Changing a nanobody against a DUF86 domain-containing protein

The starting design is a nanobody set against a largely helical DUF86 domain-containing protein from Candidatus Uhrbacteria. Every structure and binding effect described here is computed, not measured.

Target sequence: MASKSDDLYIEHILEASDQIIHYVDGLDWQDFIQDRKTHDACIRQIEIIGEAAKRLSNNCTNAVDLPWKEITGTRDFLIHNYAEVDLRSLWTTIQEDIPVLKERLNNFLIGKTYL

Starting nanobody: EVQLVESGGGLVQAGESLRLSCAASGSISNIRAMGWYRQPPGKQREGVAAIFNSGVTVYAESVKGRFAISKANAKNTVYLQMNSLRPEDTAVYYCKVSTEAGDYWGQGTQVTVSS

Structure prediction before any mutation:
Amino acid sequence: MASKSDDLYIEHILEASDQIIHYVDGLDWQDFIQDRKTHDACIRQIEIIGEAAKRLSNNCTNAVDLPWKEITGTRDFLIHNYAEVDLRSLWTTIQEDIPVLKERLNNFLIGKTYL
Amino acid sequence: EVQLVESGGGLVQAGESLRLSCAASGSISNIRAMGWYRQPPGKQREGVAAIFNSGVTVYAESVKGRFAISKANAKNTVYLQMNSLRPEDTAVYYCKVSTEAGDYWGQGTQVTVSS
Repeated sequence: MASKSDDLYIEHILEASDQIIHYVDGLDWQDFIQDRKTHDACIRQIEIIGEAAKRLSNNCTNAVDLPWKEITGTRDFLIHNYAEVDLRSLWTTIQEDIPVLKERLNNFLIGKTYL
Repeated sequence: EVQLVESGGGLVQAGESLRLSCAASGSISNIRAMGWYRQPPGKQREGVAAIFNSGVTVYAESVKGRFAISKANAKNTVYLQMNSLRPEDTAVYYCKVSTEAGDYWGQGTQVTVSS
């Protein structure tokens, strides 16, 4: 059974994803690179996503076609030299990966709510 | 024990809008999610939209961009705004409330969309 615990962790992932989208709403690349507060806020949400993903059951991660190993390790890929953020990778994650993550988890949740 | 009352169904022409309401009463603590399901004629019940306590929403692919789920916490009521209705949206629509104690279903309200 994809458990009620899995559902809670998926909700956390979706909420964090929505926060990231909200934080960058209306920003282009030039705006983004200058906005340290937004970088830090997005990285925190990515950490939440990674932590929630680590807690998903194998039944859930086998049922949803996503790169779970990469999702759980995204923060480590974004931060170099102890504290330096790879802004290109962060922006790409936000613009390309977060929407796919949302779509796949949305479809999983709505598809399993039938009786 | 939770009791659900749906309203707002009816007969409309393609392209028109309807708004469904579902009011929850009884032992309504610890609601985790509220949502809408539908059963088209001769088909299995399918998920339409859900809104979680956190505010996270999920939608079936077939209704994204046309339907919007919302809630009024003070009234323990969930709404489904259905725009740009199509004949394929014809179904009995059921409200569902998920709590820690279990899932509860409404009696259903008929929505019929004529071409």

Residues are numbered sequentially along each chain, not by an antibody scheme. The nanobody's CDR2 lies across the target's helices: Phe52 packs on target Glu11 and Leu109, Val56 on Leu14 and Glu15, and Val58 on Asn106 and Ile110, while the backbone of Tyr59 hydrogen-bonds to Asn106. Arg32 in CDR1 bonds to the backbone of target Lys4. Framework Tyr37 and CDR3 Lys96 both hydrogen-bond to target Thr113 near the C-terminus, and Tyr37 also rests on Tyr114. Framework Glu61 sits near a like charge, target Glu103.

Each design is built on and compared with the reference, the best design so far. All changes are in the nanobody.

1. F52S/V56Q lowers predicted affinity sharply, and the start remains the reference. Phe52 covers target Glu11 and Leu109, and Val56 covers Leu14 and Glu15, but with both replaced no reliable pose emerges. Two polar side chains probably make a poor cover for these leucines, though the blame cannot be divided.

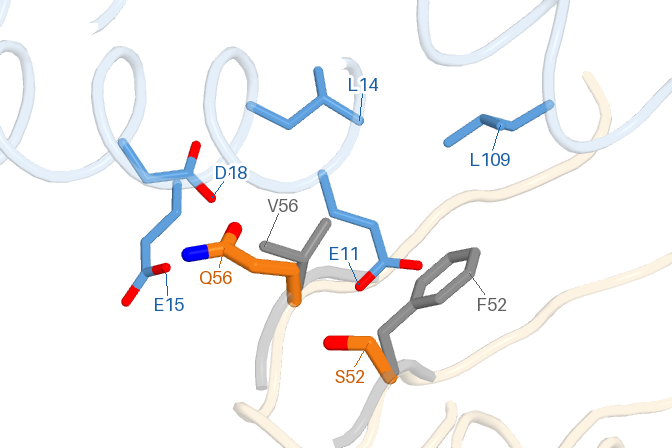
F52S/V56Q overlaid on the earlier pose near target Glu11, Leu14, Glu15 and Leu109, with old side chains gray, new ones orange and target residues blue. In every panel, a dashed line is a polar contact in that particular model; the text follows the consensus of the predictions, so the two can differ.

2. F52L/T99I comes out far behind in the prediction and is dropped. The model cannot place it with confidence. Thr99 in CDR3 only grazes target Lys4, so suspicion falls on position 52, where leucine stays hydrophobic but lacks the broad ring that lies on target Glu11 and Leu109. Neither change is tested alone.

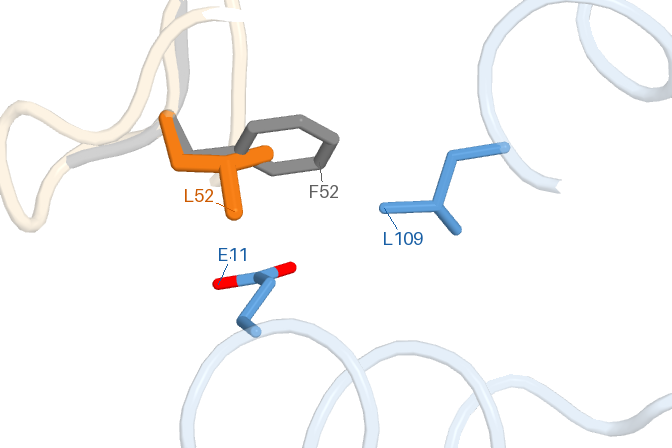
F52L overlaid on the earlier pose, beside target Glu11 and Leu109.

3. With Y59D, predicted affinity increases, and this design becomes the reference. Tyrosine and aspartate make the same hydrogen bond to target Asn106 through their backbone, which any ordinary side chain could leave intact. The contacts do not explain the gain.

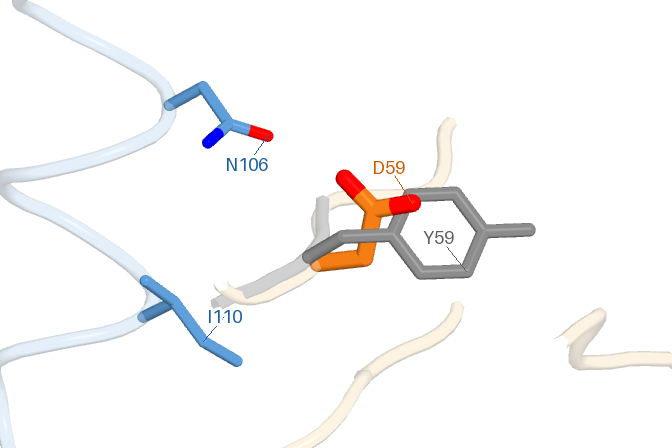
Y59D with target Asn106 and Ile110.

4. V58I leaves predicted affinity about level and is not kept. In the reference, Val58 packs on target Asn106, Leu109 and Ile110, and isoleucine meets the same residues. This mostly hydrophobic patch seems to accept an extra carbon without rewarding it.

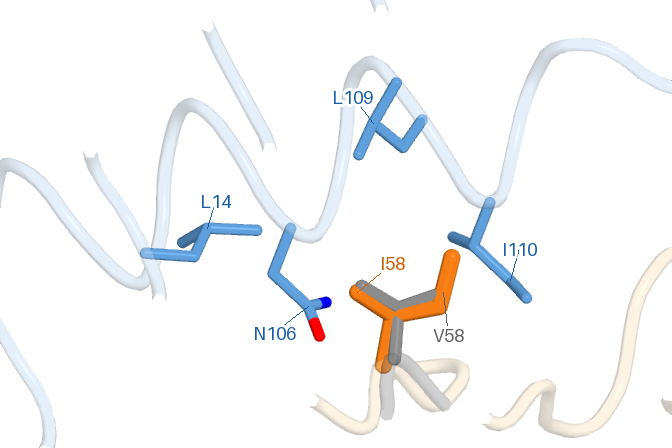
V58I among target Leu14, Asn106, Leu109 and Ile110.

5. S54T underperforms in silico, so serine stays. Ser54 in CDR2 hydrogen-bonds to target Glu11 through both backbone and side chain, whereas threonine only brushes Glu11 and Glu15. Nearby Val56 also loses its packing on Glu11. The hydroxyl is still there, so the added methyl probably disturbs how the loop fits around the glutamate.

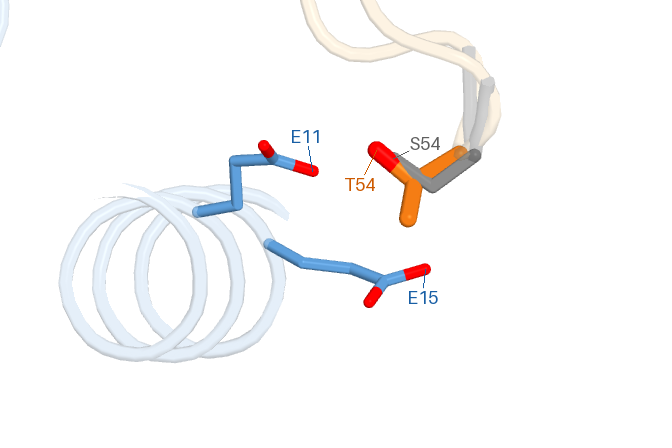
S54T beside target Glu11 and Glu15.

6. For V58W/D59L/K96V, predicted affinity decreases steeply, and the reference stands. No dependable pose is found. Tryptophan may be too large for valine's place against target Asn106, Leu109 and Ile110. However, the design also gives up the favorable Asp59 and replaces Lys96, which lightly touches target Tyr114, so the cause is unresolved.

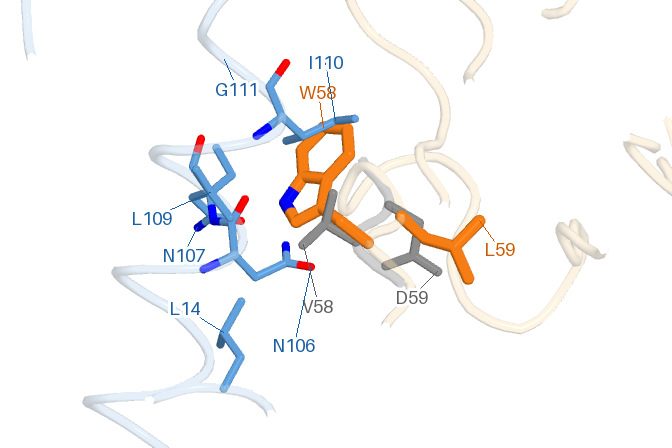
V58W/D59L overlaid on the earlier pose, near target Leu14, Asn106, Leu109 and Ile110.

7. A33K/V58I runs about even with the reference in the prediction and is set aside. Ala33 in CDR1 has no steady target contact, and the longer lysine just reaches target Asp7 without forming a salt bridge. Ile58 packs as valine does. Bringing opposite charges near each other is apparently not enough.

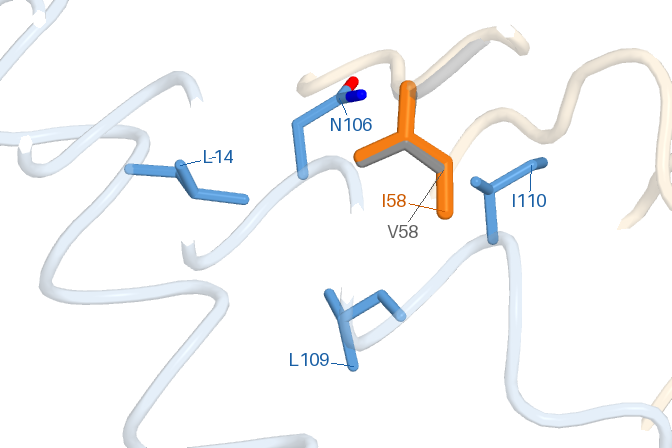
The V58I change with target Leu14, Asn106, Leu109 and Ile110.

8. D103Y comes out behind in the prediction and is discarded. The nanobody's Asp103, in CDR3, makes slight contact with target Lys4, while tyrosine makes no lasting contact. Even a loosely held carboxylate can attract a lysine, and losing that attraction may account for the decline.

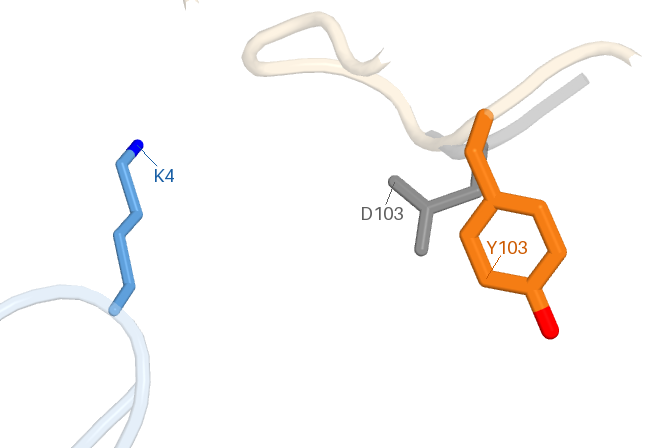
D103Y near target Lys4.

9. T99R makes little difference to predicted affinity, and the reference is unchanged. Both threonine and arginine merely skim target Lys4. A positive charge near a lysine might be expected to cost something, but the flexible side chain may simply point into solvent.

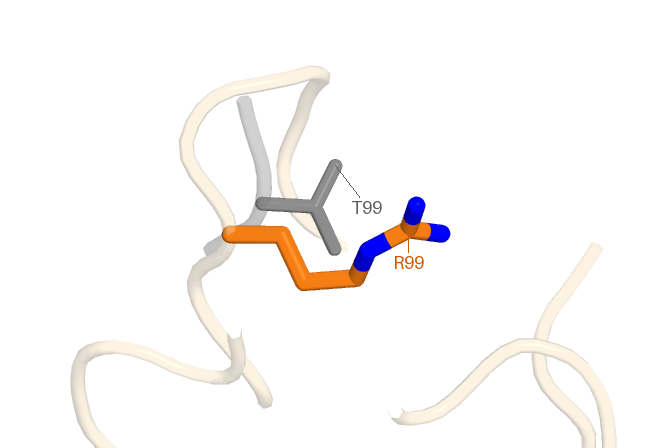
T99R, with no target residue close enough to be drawn.

10. V56N/D59Q/D103Q underperforms badly in silico and is not carried forward. Its pose is too uncertain to read. Asparagine puts a polar amide where Val56 packs on target Glu11, Leu14 and Glu15, and the glutamines remove the charges of Asp59 and of Asp103, which lies near target Lys4. Any of these could contribute.

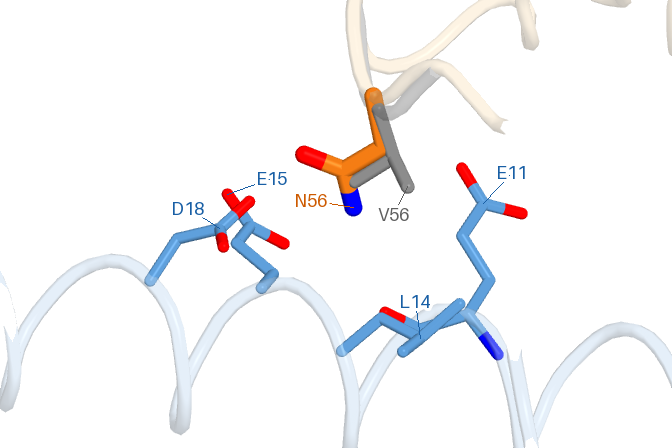
V56N overlaid on the earlier pose, near target Glu11, Leu14, Glu15 and Asp18.

11. A33K/V58I/S98D outperforms the reference in silico and takes its place. Lys33 now forms a salt bridge with target Asp7 and a hydrogen bond to Tyr114, contacts that alanine lacks, while Ile58 keeps the same partners as valine. The only difference from design 7 is S98D in CDR3, so that change tips the balance in this combination, although neither Ser98 nor Asp98 steadily touches the target. The aspartate may help hold Lys33 in position. Whether it would help without the lysine is untested.

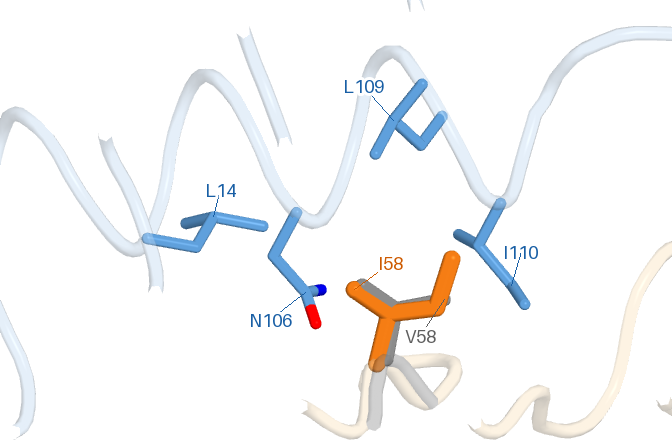
The V58I change against target Leu14, Asn106, Leu109 and Ile110.

12. Under F52N/I58Y/D103Y, predicted affinity falls a long way, so design 11 remains the reference. The complex has no trustworthy pose. Asparagine removes the ring from target Glu11 and Leu109, and tyrosine at 58 may crowd Asn106, Leu109 and Ile110. Asp103, which in this reference forms a salt bridge with target Lys4, is lost too. Only D103Y has been shown unfavorable by itself.

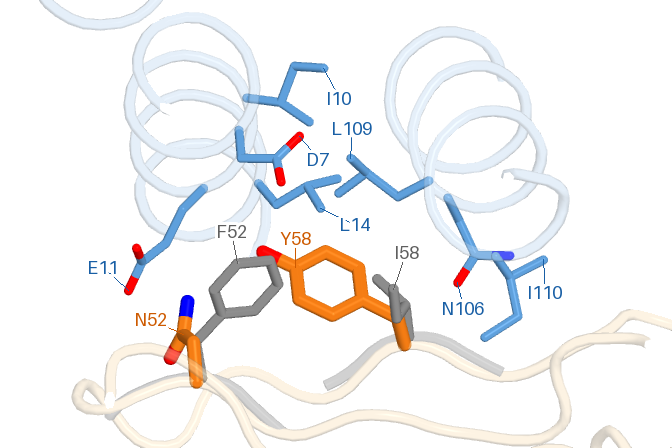
F52N/I58Y overlaid on the earlier pose, near target Glu11, Leu14, Asn106, Leu109 and Ile110.

13. R32M/K96R comes out ahead in the prediction and becomes the reference. Arg32 has only glancing contact with target Lys4, Asp7 and Leu8, whereas methionine packs on Lys4. A neutral side chain plausibly suits the lysine's hydrocarbon stem better than another positive charge does. Arg96 rests on target Tyr114 as Lys96 did, and Ser54 gains a backbone hydrogen bond to target Glu11 that design 11 lacks. The two changes share the credit, since neither is isolated.

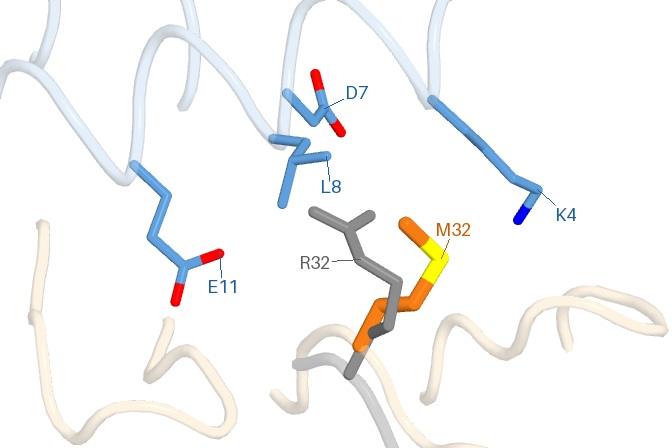
R32M with target Lys4, Asp7, Leu8 and Glu11.

14. With T57V, predicted affinity holds roughly steady, and threonine is retained. This CDR2 position scarcely meets target Asn106 with either residue. Valine has nearly the shape of threonine, so the result suggests that the hydroxyl does little here.

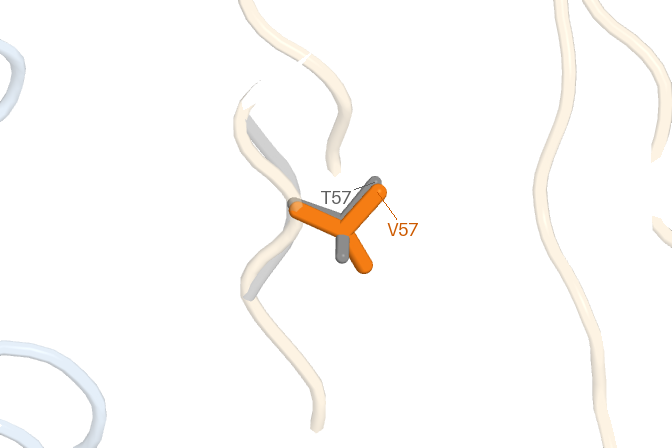
T57V, with no target residue near enough to show.

15. N30G/T57V ends up about level in silico and is not adopted. Position 30 in CDR1 has no steady target contact as asparagine or glycine, and Val57 again only brushes target Asn106. Neither change adds anything evident to the interface.

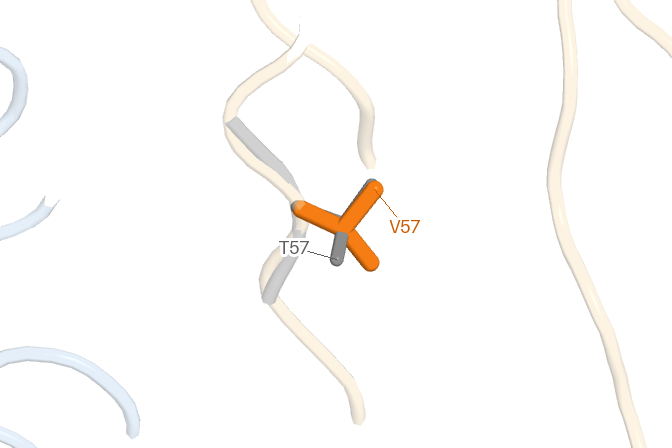
The T57V change, with no target residue within drawing range.

16. N30G alone has no clear effect on predicted affinity, and the reference stays. Removing a side chain that does not engage the target costs no contact, and any extra flexibility from glycine brings no apparent benefit.

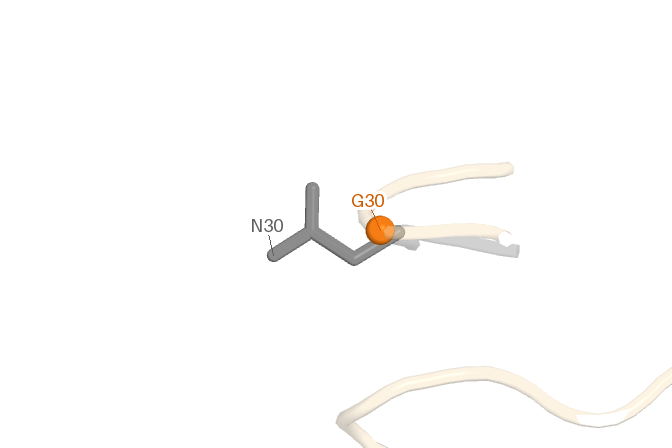
N30G, with no target residue close enough to appear.

The best design overall is design 13, which carries R32M/A33K/V58I/Y59D/K96R/S98D. It comes out far ahead of the start in the prediction, and its interface is modelled with confidence.

Final nanobody: EVQLVESGGGLVQAGESLRLSCAASGSISNIMKMGWYRQPPGKQREGVAAIFNSGVTIDAESVKGRFAISKANAKNTVYLQMNSLRPEDTAVYYCRVDTEAGDYWGQGTQVTVSS

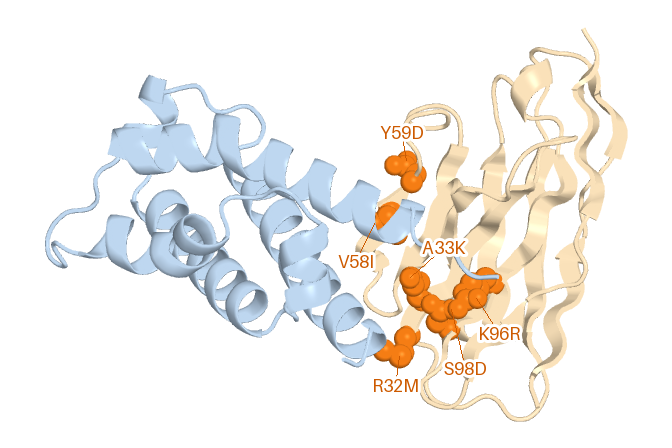
The whole final complex, with the target pale blue, the nanobody pale orange and the side chains that differ from the start as orange spheres.

For this target, the predictions favor a close-fitting hydrophobic center in CDR2. Phe52 lies on target Asp7, Glu11 and Leu109, Val56 on Glu11, Leu14 and Glu15, and valine or isoleucine at 58 on Asn106, Leu109 and Ile110. Position 54 prefers serine to threonine for bonding to target Glu11. Position 59 prefers aspartate to tyrosine, although its bond to target Asn106 comes from the backbone.

Around that center, the favored design matches charges: Lys33, accompanied by Asp98, pairs with target Asp7, and Asp103 pairs with target Lys4. Met32 packs on that same lysine, and Thr99 bonds to its backbone. Tyr37, Arg96 and Trp105 gather on Tyr114 in the target's C-terminal loop. Like charges remain close between Glu61 and target Glu103, and between Asp98 and target Asp7, so not every such pairing rules a design out.

The predictions argue against threonine at 54 and tyrosine at 103. They also warn against replacing the ring at 52, making 56 polar or putting a large aromatic at 58, though those warnings rest on designs with several changes at once. The changes tried at 30 and 57, and arginine at 99, offer little predicted gain or loss.